A phenylalanine on a helix of the flagellar protein FlbT, from Rhodobacterales, is the landmark of the site examined here. Around it lie more helical surface, a loop with a proline and a glycine, and strands carrying both charged and hydrophobic side chains. The binder is an antibody Fv.

Target sequence: MALNLTLKPFERIIVNGCLMRNGGRKSTITVETRADIIRETDLLSPGAATTPVTAAYFLIQSALIDAEGRDKAVKAAQERLAALVGAFSAEMSGHVFEAANNVSRGEYFTALRNLRPLMAREAELLGTAEGERA

Starting design: VH: QVQLQESGAGLVKPSETLSLTCGVAGGSISFAYWSWIRQPPGKGLEWIGEIIPDVSTYYNPSLKSRVTISVDTSKSQFSLKLSSVTAADTAVYYCARDDNGFLPGGYFAYWGQGTLVTVSS VL: DIQMTQSPSILSASVGDRVTITCRASQSIYSFLAWYQQKPGKAPTLVIYDASKLQSGVPSRFSGTESGTEFTLTISSLQPDDFATYYCQQYYSKPFTFGQGTKLEIK

The two are predicted to dock like this:
């Protein structure tokens, strides 16, 4: 199914692992076949990785965008993912294993997607803990 | 609010190693980009290099053979070592955090106060 | 390395003036340009990032524009606190490089 992407001036996007940046004008492109797409808003800003899941996310995104740092980031990401085992329900822990497998295969884009549900769940758990339970 | 503070000896003899440490407070040192920048008295700014903990280290090619940047995440500190110094290395040294989206490197919104290091016999 | 050339080196102006400082890159750097203000004995402070975006806490009289490889910092109505040295900095590619500075001084 075709997908229309409207890009702001200079907006960055990753398509099938290729980092690209729009020119100086708002533009629309049509993706006519299947592609793996990461918008700039899907990436963590420096210093935003303040939780165990976002720490793993940052390391995986670093492996995606920093070729020189990739091997070191992958090693650190796997250590962080291993530490997440048992922090979630069996269903949610499946996402941790999928992310780790995809990191091992060099499928960093897919690994980032695997962590999305975990980030949402972690935010719920941390919000509940901050609110104190009876 | 991230706060940065440089520390280290203010006087270094020629041919010795300049060593500085930057303490990071008010935020995590992990998962961020940290730089050293220097400014000779009365002159402009020179980027020395950056470290991304657990990812990579990049150095200015003009200094690459003499510079080492490292991080100690348990102490929330990152450090600069510059070997074989000469009078040309006399400068105010700043630590800073790179603030970019997802590009390697960036602009600097957070700076330490700077520390003068003088290279003199 | 990408060379950043600022002009003028020294700019004398009066309170209330509109002033413009120019920075030229030796190659295309797109919008990866920052402007810093530095007062004597102090660290630089960020004024503009991404060529035209105002850093939080910076007065709206500051603005930045770009055209090709030429970048400008404009102060629309100069205030006493604005007398300082200004640096541009590219962050398109490593090593990151700075302009040589423009000293803005009271006339």
């Amino acid at each position: 199914m075709a997908l229309n992407l409207t890009l702001k001036p200079f907006e960055r996007i990753i398509v099938n692992g290729c980092l690209m940046r729009n020119g100086g004008r708002k533009s629309t492109i049509t993706v006519e076949t299947r592609a793996d797409i990461i918008r700039e808003t899907d990436l963590l800003s420096p210093g935003a990785a303040t939780t165990p899941v976002t720490a793993a996310y940052f390391l995986i995104q670093s492996a995606l965008i920093d070729a020189e740092g990739r091997d070191k980031a992958v090693k650190a990401a796997q250590e962080r993912l291993a530490a997440l085992v048992g922090a979630f329900s069996a269903e949610m822990s499946g996402h941790v294993f999928e992310a780790a497998n995809n990191v091992s295969r060099g499928e960093y884009f897919t690994a980032l997607r695997n962590l999305r549900p975990l980030m949402a769940r972690e935010a719920e758990l941390l919000g509940t803990a901050e609110g104190e339970r009876a | 609010q991230v706060q940065l503070q440089e520390s280290g000896a203010g006087l270094v003899k020629p041919s010795e190693t300049l060593s500085l440490t930057c303490g990071v407070a008010g935020g995590s040192i992990s998962f961020a980009y940290w730089s050293w920048i220097r400014q000779p008295p009365g002159k402009g700014l020179e980027w020395i290099g950056e470290i991304i903990p657990d990812v990579s280290t990049y150095y200015n090619p003009s200094l690459k053979s003499r510079v080492t940047i490292s991080v100690d995440t348990s102490k929330s500190q990152f450090s600069l070592k510059l070997s074989s110094v000469t009078a040309a290395d006399t400068a105010v040294y700043y630590c800073a955090r790179d603030d970019n989206g997802f590009l390697p490197g960036g602009y600097f919104a957070y700076w330490g106060q700077g520390t003068l290091v003088t290279v003199s016999s | 390395d990408i060379q950043m050339t600022q002009s003028p080196s020294i700019l004398s102006a009066s309170v209330g003036d509109r002033v413009t400082i120019t920075c030229r890159a030796s190659q295309s750097i797109y919008s990866f340009l920052a402007w810093y203000q530095q007062k004597p004995g102090k660290a630089p402070t960020l004024v503009i990032y991404d060529a035209s975006k105002l850093q939080s806490g910076v007065p709206s009289r500051f603005s930045g524009t770009e055209s090709g490889t030429e970048f400008t910092l404009t102060i629309s109505s100069l205030q006493p606190d604005d007398f300082a040295t200004y640096y541009c900095q590219q962050y398109y590619s490593k090593p990151f490089t700075f302009g040589q500075g423009t000293k803005l001084e009271i006339k």

Every structure and outcome below is computed, so the verdicts reflect predictions about the interface and no measurement of binding. Numbering runs sequentially along each chain, without an antibody numbering scheme. Binder residues are marked heavy or light, and unmarked residues belong to the target.

At the start, that phenylalanine, Phe58, meets heavy Phe31, heavy Tyr33 and heavy Ile52. CDR-H2 lies along the helical surface around Gly69, while heavy Phe102 and light Phe32 reach Arg12 on the strands. This design is the first parent, and each round is compared with the current parent, the best design so far.

## Round 1: heavy 30 and light 31

With heavy p.Ser30Glu / light p.Ser31Gly, predicted affinity rises. Neither serine, in CDR-H1 or CDR-L1, has a steady partner on the target. Heavy Glu30 now just reaches the oppositely charged Arg80, and light Gly31 brushes Arg12 and Arg21.

Elsewhere, heavy Phe102 gains contact with Ile14, heavy Pro104 meets Asp66, and light Tyr30 forms a backbone hydrogen bond to Arg12. Glycine may let its loop settle closer, but the two changes cannot be credited separately. Both pass into the new parent.

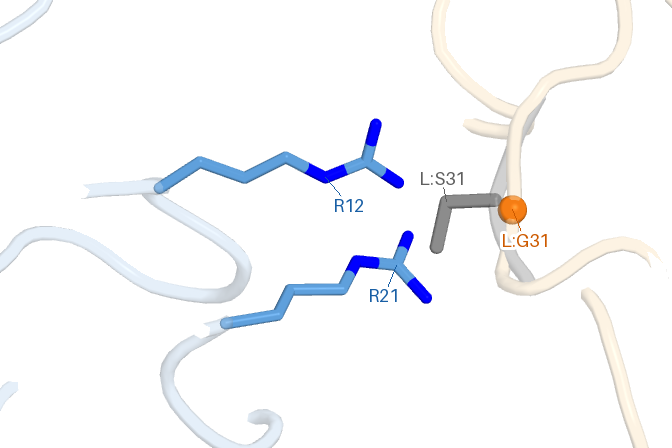
Light p.Ser31Gly near Arg12 and Arg21, with the old binder laid onto the new pose (old side chain gray, new residue orange, target residues blue). Only one of the repeated predictions is pictured each time, with dashes for its possible hydrogen bonds; the text follows the consensus of the predictions, so the two can differ.

## Round 2: heavy 55

Heavy p.Val55His makes predicted affinity fall sharply. In the parent, this CDR-H2 valine nestles against Ser62, Gly69 and Ala73. The variant cannot be placed reliably on the target, so its contacts are unknown. Such small target residues allow a close approach, which probably leaves too little room for a ring. The valine stays.

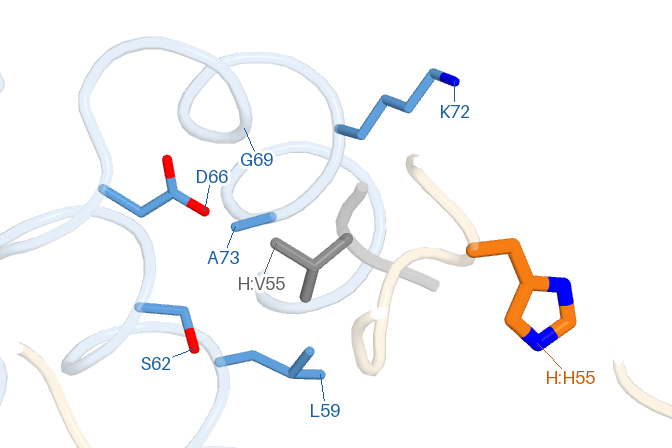
Heavy p.Val55His laid onto the parent's pose, near Ser62, Gly69 and Ala73.

## Round 3: heavy 32

Predicted affinity falls with heavy p.Ala32Phe in CDR-H1. The alanine rests on Pro46, and the phenylalanine reaches Gly47 as well. However, heavy Phe31 loses its main-chain hydrogen bond with Gly47 and its contact with Arg80, while heavy Tyr33 leaves Phe58. The added bulk seems to displace useful neighbours, and the change is dropped.

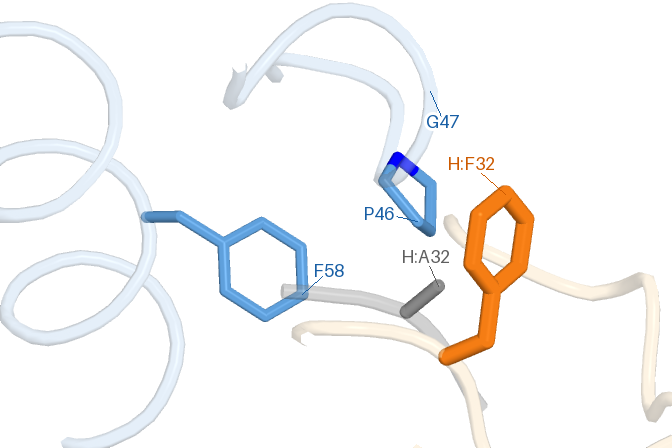
Heavy p.Ala32Phe beside Pro46, Gly47 and Phe58.

## Round 4: heavy 54

The change is heavy p.Asp54Leu, and predicted affinity rises. The CDR-H2 aspartate only skims Lys72, Ala73, Ala76 and Arg80, whereas leucine sits against Ala76. Light Tyr30 also picks up a backbone hydrogen bond to Arg21. Despite the positive charges nearby, this spot appears to suit a hydrophobic side chain, which sheds water more easily than a carboxylate does. The leucine joins the parent.

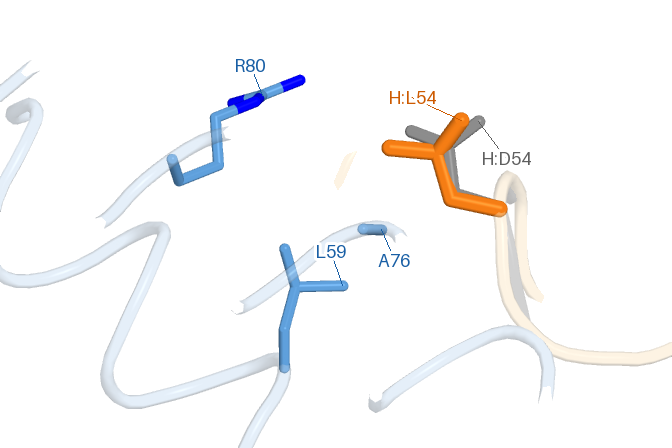
Heavy p.Asp54Leu with Leu59, Ala76 and Arg80.

## Round 5: heavy 56, heavy 99 and light 32

For heavy p.Ser56His / heavy p.Asp99Phe / light p.Phe32Tyr, predicted affinity rises. In CDR-H2, the serine's hydrogen bond to Asp66 gives way to histidine lying against Glu68 and Gly69. In CDR-H3, phenylalanine covers Pro46, which the aspartate hardly reaches. In CDR-L1, tyrosine gives up Leu19 but stays against Arg12 and adds a hydrogen bond to it. Meanwhile heavy Val55 gains Asp66, and heavy Phe102 loses Ile13.

Aromatic rings pair well with proline, and a hydroxyl offers arginine a polar partner, though this round cannot say which matters more. All three changes are carried forward.

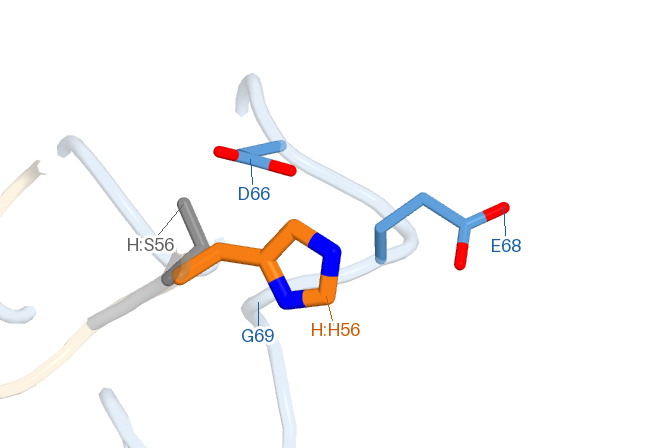
Heavy p.Ser56His next to Asp66, Glu68 and Gly69.

## Round 6: heavy 101 and light 30

Heavy p.Gly101Asn / light p.Tyr30Phe leaves predicted affinity about level. The CDR-H3 glycine grazes Leu43 and Ile65, while asparagine leans on Glu40 and hydrogen bonds to it. Light Phe30 keeps the backbone hydrogen bond to Arg12 and makes one to Arg21. Light Asp50 no longer sits close to the like charge of Glu40, but heavy Val55 loses Asp66.

New hydrogen bonds often just replace bonds to water, which may be why these bring no clear benefit. The parent is retained.

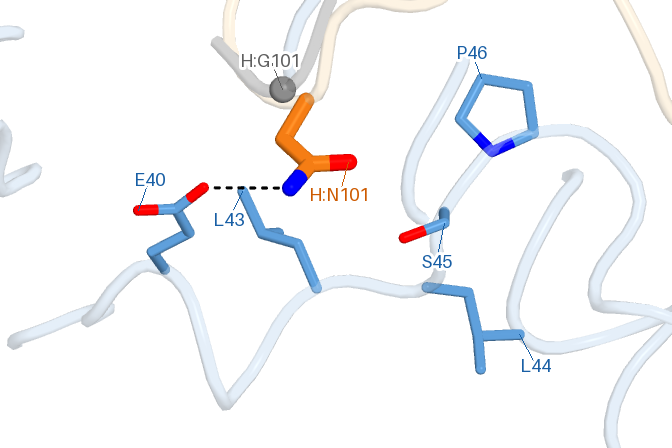
Heavy p.Gly101Asn near Glu40, Leu43 and Pro46.

## Round 7: heavy 58

After heavy p.Tyr58Asn, predicted affinity falls. This CDR-H2 tyrosine hydrogen bonds to Asp66 and lies across both Asp66 and Glu68, whereas asparagine offers only a hydrogen bond to Glu68. Heavy His56 takes up a bond to Asp66 but leaves Glu68, and heavy Val55 slips off Ser62 and Asp66. The ring probably helps seat the whole loop, and it stays in the parent.

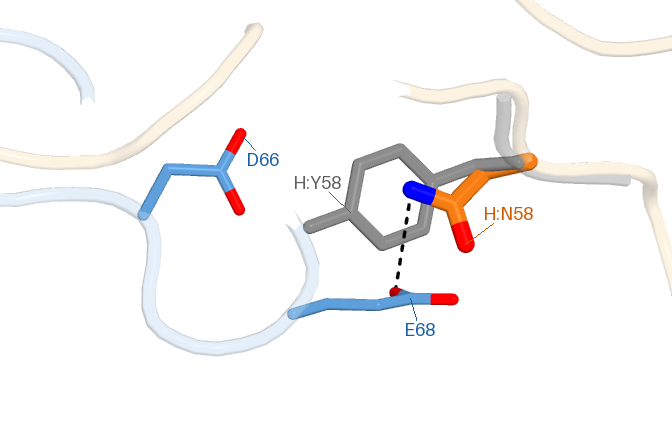
Heavy p.Tyr58Asn with Asp66 and Glu68.

## Round 8: heavy 30

Predicted affinity holds roughly steady with heavy p.Glu30Asp. By now the parent's glutamate forms a salt bridge with Arg80. Aspartate, one methylene shorter, finds no lasting contact, and heavy Val55 loses Asp66. The bridge therefore seems to contribute little, as is common for charge pairs open to water. The parent keeps its glutamate.

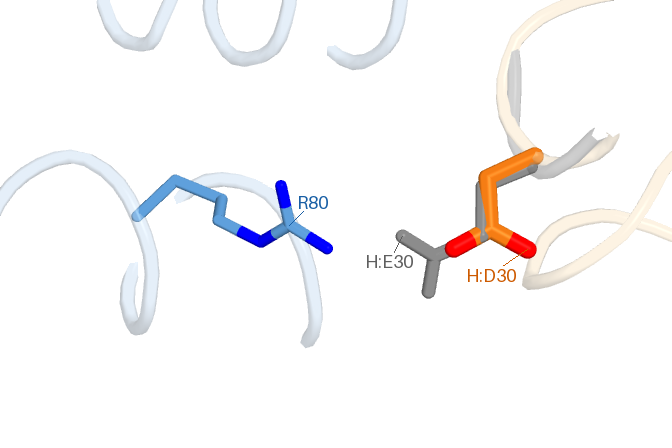
Heavy p.Glu30Asp and Arg80.

## Round 9: light 32

Light p.Tyr32Met brings a fall in predicted affinity. Methionine still rests against Arg12 but lacks the tyrosine's hydrogen bond to it, and across the interface heavy Leu54 loses Ala76. A flat ring with a polar tip probably matches arginine better than a flexible thioether does. The change is set aside.

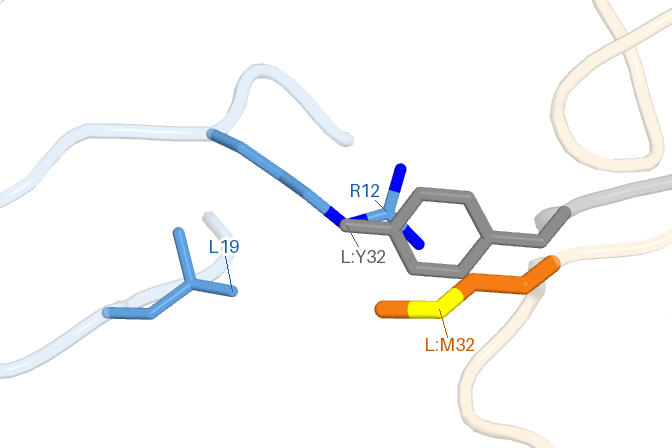
Light p.Tyr32Met beside Arg12 and Leu19.

## Round 10: heavy 55, heavy 56 and light 31

With heavy p.Val55Asn / heavy p.His56Tyr / light p.Gly31Glu, predicted affinity falls steeply. In the parent, the two heavy residues together cover Ser62, Asp66, Glu68, Gly69 and Ala73, and light Gly31 sits at the fringe of Arg12 and Arg21. No dependable placement emerges for the variant, so there are no new contacts to read. Burying a polar amide in place of valine could be costly, but any of the changes may contribute. None is kept.

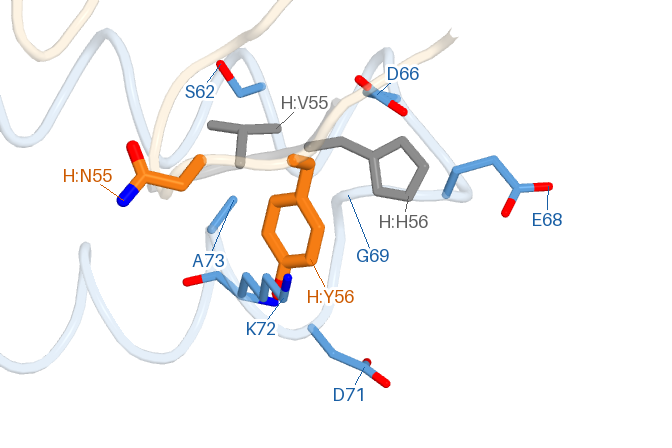
Heavy p.Val55Asn / heavy p.His56Tyr laid onto the parent's pose, near Ser62, Asp66, Glu68, Gly69 and Ala73.

## Round 11: heavy 30 and heavy 31

The pair heavy p.Glu30Asp / heavy p.Phe31Tyr leaves predicted affinity essentially unchanged. The salt bridge to Arg80 disappears again. Like the phenylalanine, heavy Tyr31 sits among Ala49, Ala55, Phe58 and Leu59, but it trades packing against Arg80 for a hydrogen bond and lacks the main-chain bond with Gly47. Since the aspartate alone is about neutral, this hydrophobic patch appears to accept either ring. The parent stands.

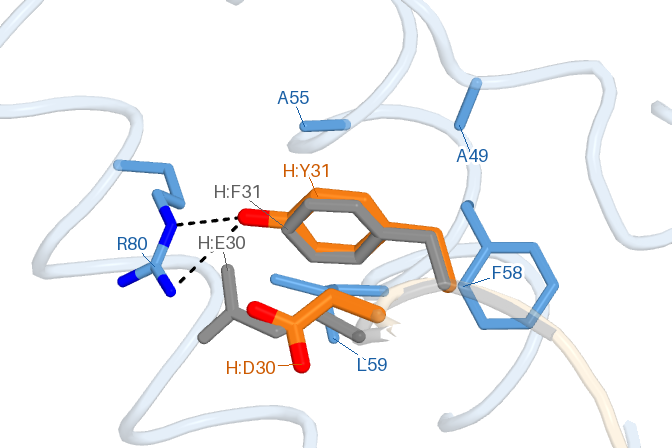
Heavy p.Glu30Asp / heavy p.Phe31Tyr with Ala49, Ala55, Phe58, Leu59 and Arg80.

## Round 12: heavy 33 and heavy 55

Heavy p.Tyr33Trp / heavy p.Val55Tyr produces a large fall in predicted affinity. Heavy Trp33 meets Asp66, abandoning the parent's contacts with Pro46 and Phe58. Heavy Tyr55 keeps Ser62, Gly69 and Ala73, exchanges Asp66 for Lys72, and hydrogen bonds to Ser62. Heavy Leu54 comes off Ala76. Crowding at heavy 55 would agree with round 2, but the lost hold on Phe58 could matter as much. Both changes are discarded.

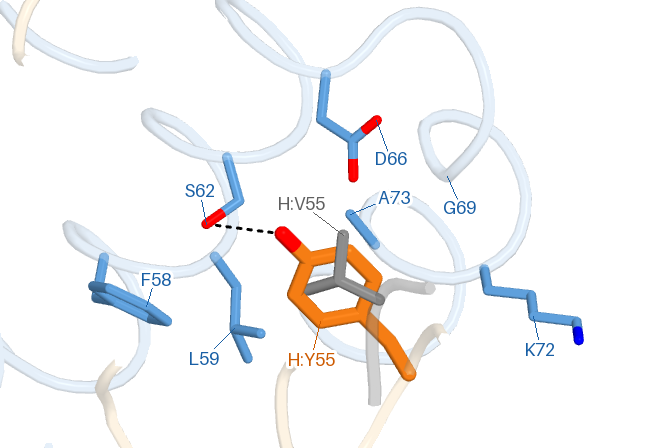
Heavy p.Val55Tyr among Ser62, Gly69, Lys72 and Ala73.

## Round 13: heavy 52

On making heavy p.Ile52Pro, predicted affinity falls a long way. The isoleucine presses on Phe58, while proline has no stable contact. Heavy Pro53 now meets Phe58 and heavy Leu54 meets Ala73, but heavy Val55 loses Ser62, Asp66 and Gly69. Proline restricts the backbone, and two in a row probably reshape CDR-H2. The isoleucine remains.

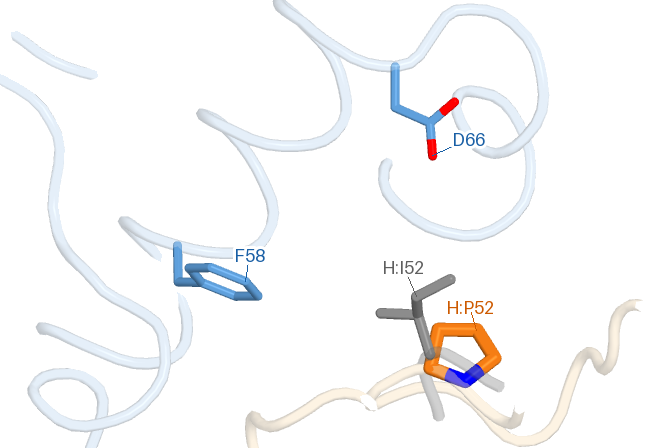
Heavy p.Ile52Pro near Phe58 and Asp66.

## Round 14: heavy 56

Heavy p.His56Tyr now comes alone, and predicted affinity falls sharply. Both rings lie against Glu68 and Gly69, so the residue's own contacts do not explain the result. Nearby, heavy Leu54 loses Leu59 and Ala76, and heavy Val55 loses Ser62, suggesting that the longer side chain shifts the loop. This change could also account for much of the fall in round 10. The histidine is retained.

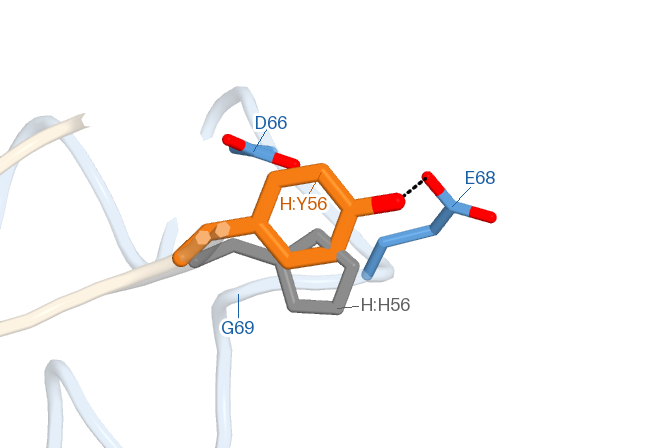
Heavy p.His56Tyr with Asp66, Glu68 and Gly69.

## The resulting design and what the target favors

The best design overall is the parent from round 5, with predicted affinity far above that of the start and a confidently modelled interface. It carries heavy p.Ser30Glu / p.Asp54Leu / p.Ser56His / p.Asp99Phe and light p.Ser31Gly / p.Phe32Tyr.

Final design: VH: QVQLQESGAGLVKPSETLSLTCGVAGGSIEFAYWSWIRQPPGKGLEWIGEIIPLVHTYYNPSLKSRVTISVDTSKSQFSLKLSSVTAADTAVYYCARDFNGFLPGGYFAYWGQGTLVTVSS VL: DIQMTQSPSILSASVGDRVTITCRASQSIYGYLAWYQQKPGKAPTLVIYDASKLQSGVPSRFSGTESGTEFTLTISSLQPDDFATYYCQQYYSKPFTFGQGTKLEIK

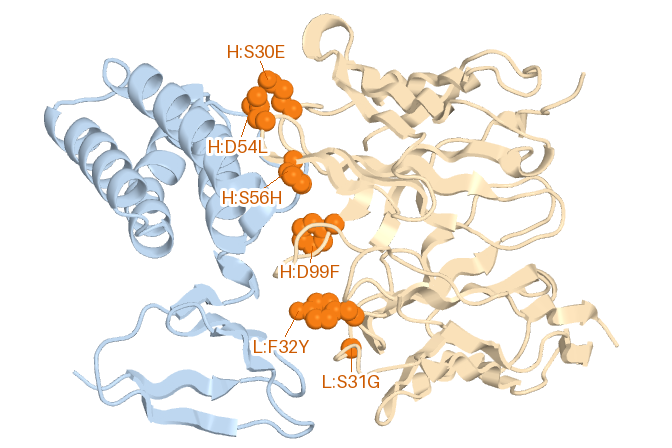
The whole final complex, with the target pale blue, the binder pale orange and side chains that differ from the start as orange spheres.

Around Phe58 and Pro46, the predictions favor a hydrophobic cover: phenylalanine or tyrosine at heavy 31, a small residue at heavy 32, tyrosine at heavy 33 and isoleucine at heavy 52. Along the helical surface they favor a closely fitted CDR-H2, with leucine at heavy 54, compact valine at heavy 55, histidine over tyrosine at heavy 56, and tyrosine at heavy 58 to meet Asp66 and Glu68.

On the strands, the modelled interface uses the broad contact of heavy Phe102 and a hydrogen-bonding ring at light 32 against Arg12. Salt bridges join light Asp50 to Arg12, light Lys53 to Glu40 and light Glu66 to Arg21, although no round varies these residues or heavy Phe102. Heavy Phe99 and light Gly31 are supported only in combination with other changes, and the salt bridge from heavy 30 looks dispensable.

The predictions argue against bulk at heavy 32, rings at heavy 55, proline at heavy 52, and removing the rings at heavy 58 or light 32. Above all, they favor side chains that fill their own space while leaving their neighbours seated on the target.